# Tuning a helical minibinder against a DUF4145 protein

The starting design was a 63-residue minibinder with two helices, set against a mostly helical face of a DUF4145 domain-containing protein from Curtobacterium. All structures and binding outcomes here were predicted, not measured.

Target: MDRAAVRRRRDEAEAYYEVVVLCAGSSSHADWKAAGANAVLGGIAAADAICGAVLGYHHVGENHAQARRLLDTACSPDRQPGNHLKRLTDEKSNFQHSSSRVSRSQTDRLVVALERLVVTMRQKTDPTS

Starting design: MKEELELALLRLQRALVKESNGRVEKFAEEAGGAVSDEQVQKMQEANAKEISKFIKDLWEALQ

The predicted pose of the binder on its target:
């Protein structure tokens, strides 16, 4: 991945995070699902940007365990970003399925995981560092 | 320390947007339908954008 492609993927992660921020404090179940779904997409985008910046490539495909392993490699020896990505991807189907109900606490845990990935992403992709 | 500060700023950003969203919703409730859902959303989005820019500018100043 060149620097422009990494920046585009980072911008996508930031856009997903902005939707999550906009849902802050809502008591609406629909907003909880929207926040969580955007948090999952944001975390995947953030992981891709991190891997792109550090390794020059990112995981492609649906295998979240392989995506997490690549993120662990990019952030080695720090495994916390991989743990955050796992928390997000484990919840993907719960926030995707139209009949699934989710809670504020489930959603908040995903938002926290996304926040940590966004910090790591900004750090790893900062062109001035 | 840098990661902790940046995380604290992200949490502050969310807290400020939460307060702003709530104030807009209370304004719309008091207006009794005179403020459309579209106007509420535009106000919330405009405020969130300004808060996000302020947090970004603050982070850059602290570098």
């Amino acid at each position: 991945m060149d620097r422009a492609a990494v920046r585009r993927r980072r911008d996508e992660a930031e856009a997903y995070y902005e939707v999550v921020v906009l849902c802050a404090g809502s008591s609406s179940h629909a907003d909880w699902k929207a926040a969580g779904a955007n948090a999952v997409l944001g975390g995947i985008a953030a992981a891709d940007a991190i891997c792109g910046a550090v390794l020059g490539y990112h995981h492609v495909g649906e295998n979240h365990a392989q995506a997490r392993r690549l993120l662990d490699t990019a952030c080695s020896p720090d495994r916390q970003p991989g743990n955050h990505l796992k928390r997000l991807t484990d919840e993907k189907s719960n926030f995707q399925h139209s009949s699934s109900r989710v809670s504020r606490s489930q959603t908040d845990r995903l938002v926290v995981a996304l926040e940590r990935l966004v910090v790591t992403m900004r750090q790893k992709t900062d062109p001035t560092s | 320390m840098k990661e902790e500060l940046e995380l604290a700023l992200l949490r502050l950003q969310r807290a400020l947007v939460k307060e702003s969203n709530g104030r807009v919703e209370k304004f719309a409730e008091e207006a009794g339908g005179a403020v459309s859902d579209e106007q509420v959303q535009k106000m919330q989005e405009a405020n969130a954008k300004e808060i996000s820019k302020f947090i970004k500018d603050l982070w850059e100043a602290l570098q």

Helix 1 made most of the contacts. Binder L7 and L10 lay against the target helix bearing E115 and V119, while binder R11 and R14 formed salt bridges with target E115. Further along, binder V17 rested on target V21. From helix 2, binder S52 hydrogen-bonded to target E18.

## The middle of helix 1

Trial 1 combined L10F and Q44F. Binder L10 sat among target Y17, E115, V118 and V119, while Q44 grazed target L22. Predicted binding was about the same, so the starting design remained the current lead. F10 kept the leucine's partners and added target R122, but losses elsewhere, including binder R11's salt bridge, may have offset this.

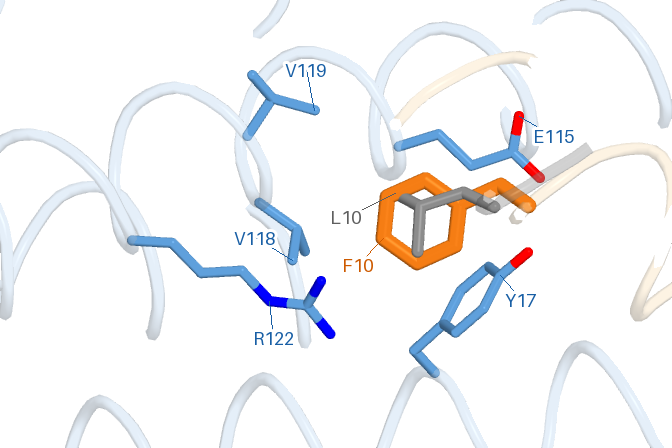
L10F near target Y17, V118 and R122, with the old side chain gray, the new one orange and target residues blue. These views use one predicted model apiece and draw its polar contacts as dashes; the text counts only contacts that most of the models share.

Trial 2 paired L7F with R14P. Binder L7 touched target E115 and R116, and R14 lay against target V21 and V111 while pairing with E115. The modelled interaction got weaker, and no reliable binding pose emerged. Proline cannot form a salt bridge and tends to disrupt helices, though L7F may have contributed too.

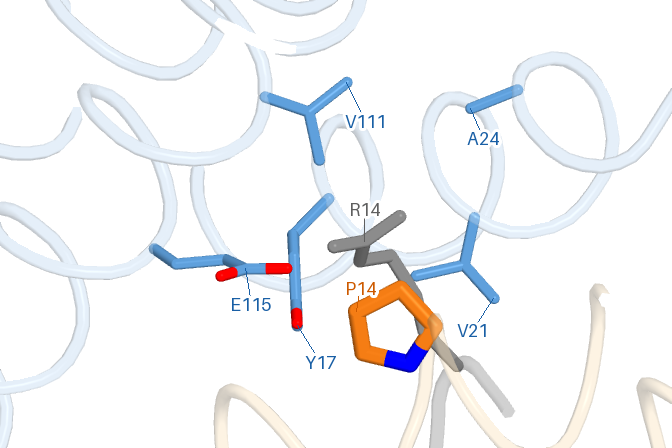
R14P with target V21, V111 and E115.

Trial 3 introduced L7I, beside target E115 and R116, and V17W, at the contact with target V21. The pair was expected to hurt binding. The binder could not be placed with confidence, perhaps because isoleucine branches close to the backbone or because tryptophan needs far more room than valine.

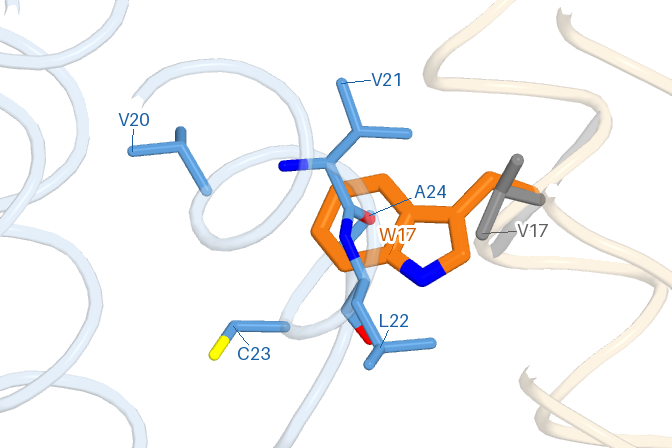
V17W laid onto the earlier design's pose, near target V21 and L22.

In trial 4, V17M alone replaced the valine resting on target V21. This variant was predicted to bind more weakly. Its placement was uncertain, leaving no contacts to interpret, but a compact side chain may suit this spot better than a long, flexible one.

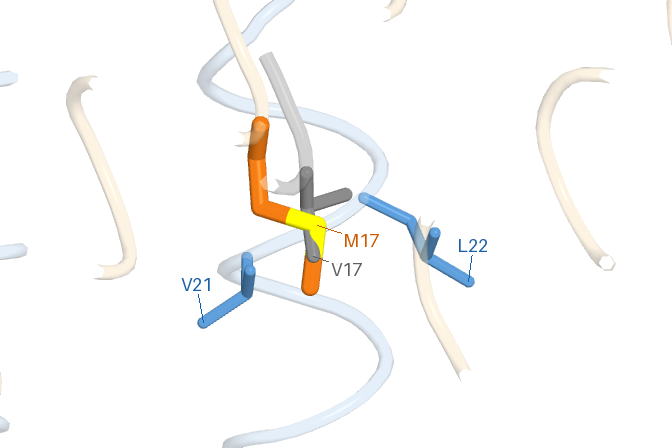
V17M with target V21 and L22.

Trial 5 made L7E and R11E. Both original residues sat by target E115 and R116, with binder R11 attracted to the first and sharing the charge of the second. The mutations were predicted to destabilize the complex, and no dependable pose was found. Repulsion from target E115 plausibly outweighed any attraction to R116.

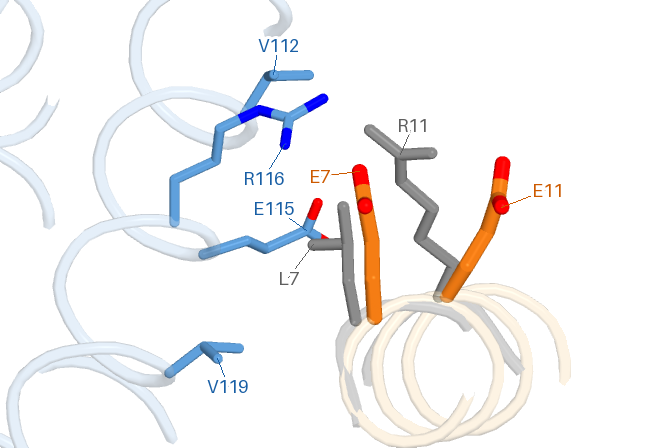
L7E and R11E laid onto the earlier design's pose, near target E115 and R116.

Trial 6 tested K18R and E19D. Binder K18 lay against target A24 and G25, while E19 had no consistent partner. Predicted binding hardly moved, and neither mutation was kept. R18 still touched target G25 but approached the positive target R104, and D19 stayed out of contact. Preserving both charges may explain the similar result, although binder R11's salt bridge was lost.

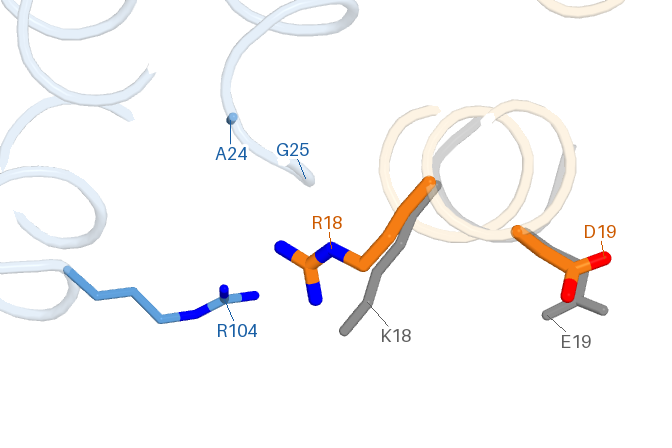
K18R and E19D with target A24, G25 and R104.

Trial 7 combined L7K with L10F, replacing both leucines that touched target E115. This was predicted to weaken binding, and the pose was unresolved. Since L10F had been tolerated in trial 1, the lysine was the likelier cause, perhaps through repulsion from target R116.

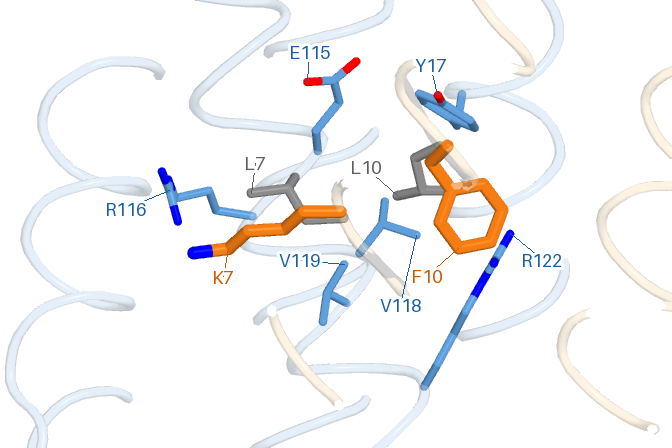
L7K and L10F laid onto the earlier design's pose, near target Y17, E115 and R116.

## Helix 2 and the rim

Trial 8 made the single mutation W59R, at a tryptophan with no lasting target contact. The variant was predicted to bind far more tightly and became the current lead. R59 lay against target R122, and binder Q13 traded its contact with target V21 for a hydrogen bond to target E18. These changes may have helped, but R59 was also near the positive charges of target R10 and R122, so the contacts did not fully explain the gain.

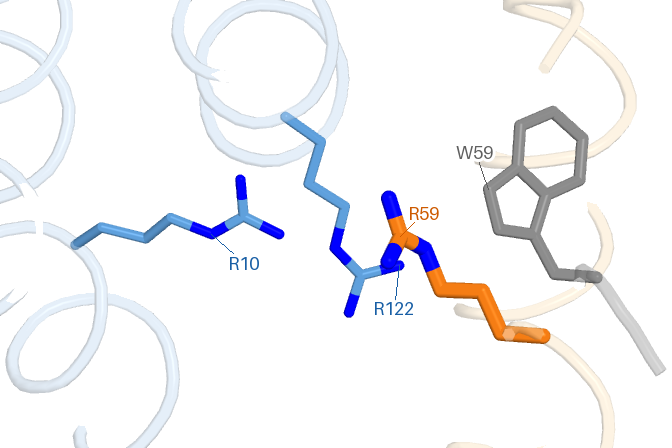
W59R with target R10 and R122.

Trial 9 brought K2S and Q44K, at residues that only brushed target Q123 and L22, respectively. The modelled interaction got stronger, and both mutations joined the current lead. The new side chains made the same glancing contacts, leaving it unclear which mattered or why.

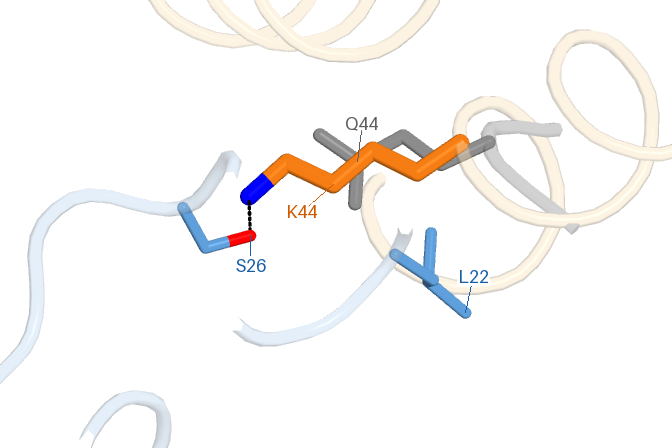
Q44K with target L22 and S26.

Trial 10 tried E25L and K44Y. Binder E25 had no regular partner, and K44 skimmed target L22. Together the mutations were predicted to destabilize the complex greatly. L25 made no stable contact and Y44 still only skimmed target L22, so the contacts offered no explanation. Charged side chains may suit this rim better than hydrophobic ones.

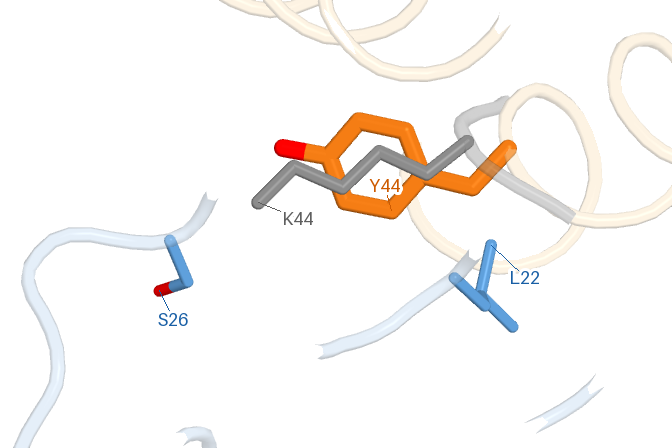
K44Y with target L22 and S26.

## Helix 1 across from target Y17, E18 and V21

Trial 11 combined E3A and Q13K. Binder E3 leaned on target V119, and Q13 hydrogen-bonded to target E18. The pair was predicted to strengthen binding and was carried into the current lead. K13 formed a salt bridge with target E18 despite the nearby target R122, A3 only grazed target V119 and Q123, and binder E25 gained a hydrogen bond to the backbone of target S27. The salt bridge is an appealing explanation, but neither mutation was tested alone.

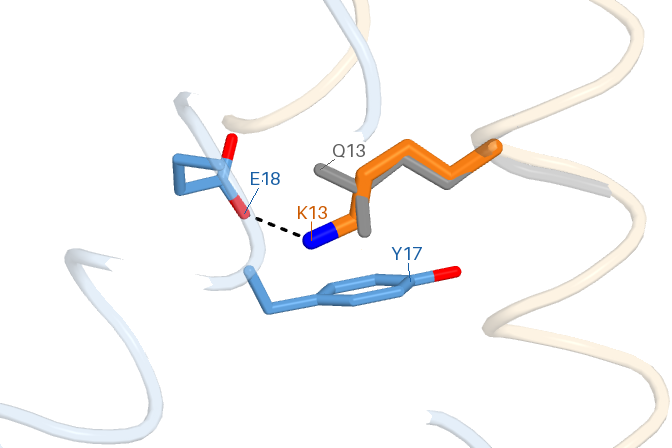
Q13K with target Y17 and E18.

Trial 12 returned to the valine against target V21 with V17L. The modelled interaction got much weaker. L17 still touched target V21, but binder N21 lost its packing and hydrogen bond with target G25. One extra carbon may have displaced the next helical turn, a need for compactness that would also fit the methionine and tryptophan variants.

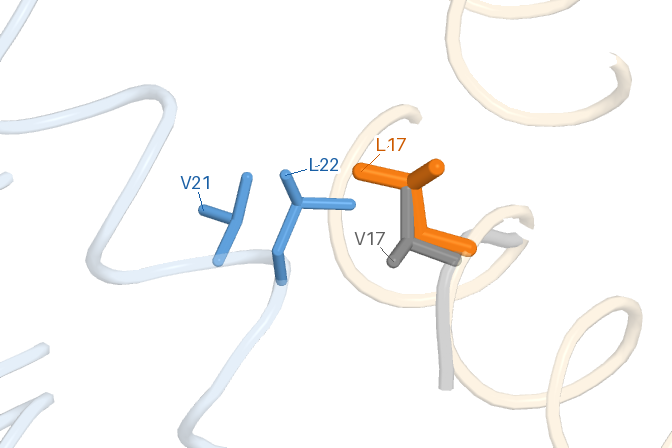
V17L with target V21 and L22.

Trial 13 made K13R, at the salt bridge to target E18, and K18Y, beside target G25 and R104. The variant was predicted to bind more weakly. Y18 spread across target V21, A24 and G25, but R13 formed no salt bridge, and binder L7 and L10 lost contact with target E115. Keeping a charge apparently did not preserve the geometry needed to use it.

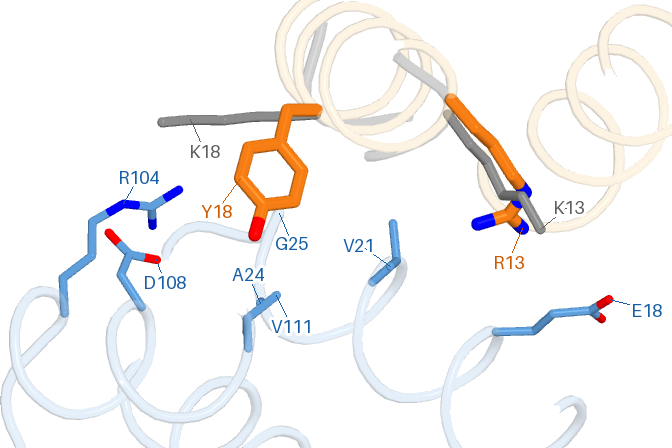
K13R and K18Y with target E18, V21, A24 and G25.

Trial 14 paired L10I with K18T. Binder L10 nestled among target Y17, E115 and V118, and K18 touched target G25. These mutations were expected to hurt binding badly. I10 kept those neighbours but lost a backbone hydrogen bond to target Y17, while T18 scarcely reached the target. Both new residues branch near the backbone, which may have strained the helix.

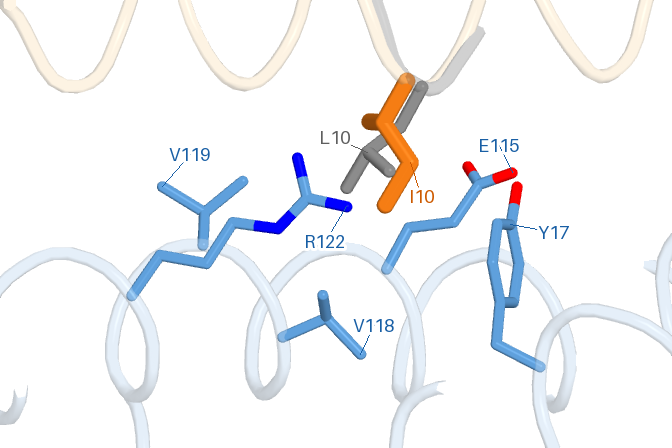
L10I with target Y17, E115 and V118.

## Helix 2 across from target E18

Trial 15 combined K44Y and S52R. In the current lead, binder K44 now hydrogen-bonded to target S26, as S52 did to target E18. The pair was predicted to weaken binding. R52 gained a salt bridge with target E18, but Y44 lost the bond to target S26. Both variants containing K44Y fared worse, which cast suspicion on it without isolating it.

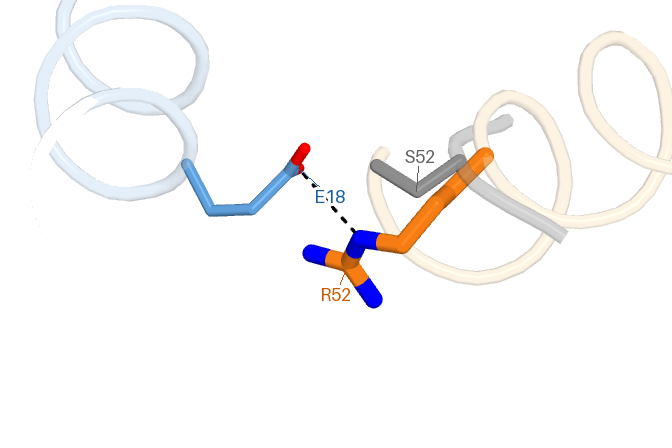
S52R with target E18.

Trial 16 used S52Y alone to replace the serine bonded to target E18. Predicted binding was essentially unchanged, and the current lead stood. Y52 lay against target E18 and hydrogen-bonded to its backbone, possibly an even exchange for the serine's bond.

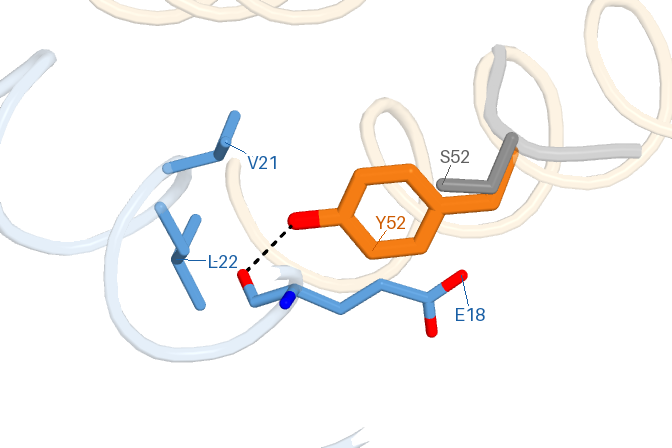
S52Y with target E18, V21 and L22.

## The whole interface

The best design came from trial 11 and carried K2S, E3A, Q13K, Q44K and W59R. It was predicted to bind far more tightly than the start, with a confidently modelled interface.

Final design: MSAELELALLRLKRALVKESNGRVEKFAEEAGGAVSDEQVQKMKEANAKEISKFIKDLREALQ

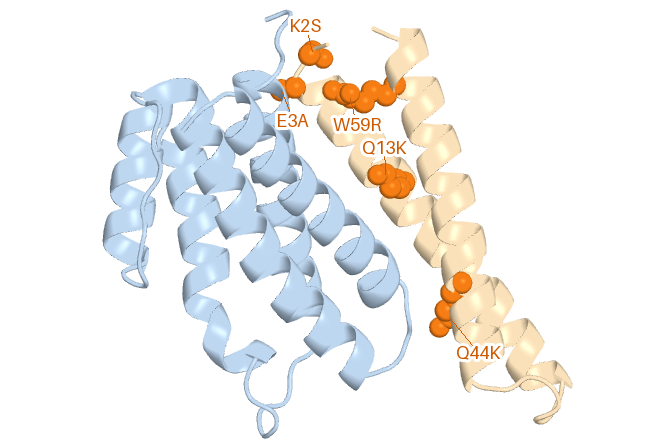
The final complex, with the target pale blue, the binder pale orange and side chains that differ from the start as orange spheres.

The predictions favor an intact binder helix with leucines at 7 and 10 against the target patch of Y17, E115, V118 and V119, and a compact valine at 17 on target V21. Around this core, they favor binder R11 and R14 pairing with target E115, binder K13 with target E18, and binder E6 with target R122. Polar binder residues N21, E25 and K44 supply hydrogen bonds around target G25 to S27. Arginine at binder 59 gave the clearest individual gain, while position 52 accepted serine or tyrosine.

The predictions disfavor larger side chains at binder 17. On the less certain evidence of paired mutations, they also argue against replacing binder L7, putting proline at 14, placing acidic residues opposite target E115, branching near the backbone at binder 10 and 18, or using tyrosine at 44.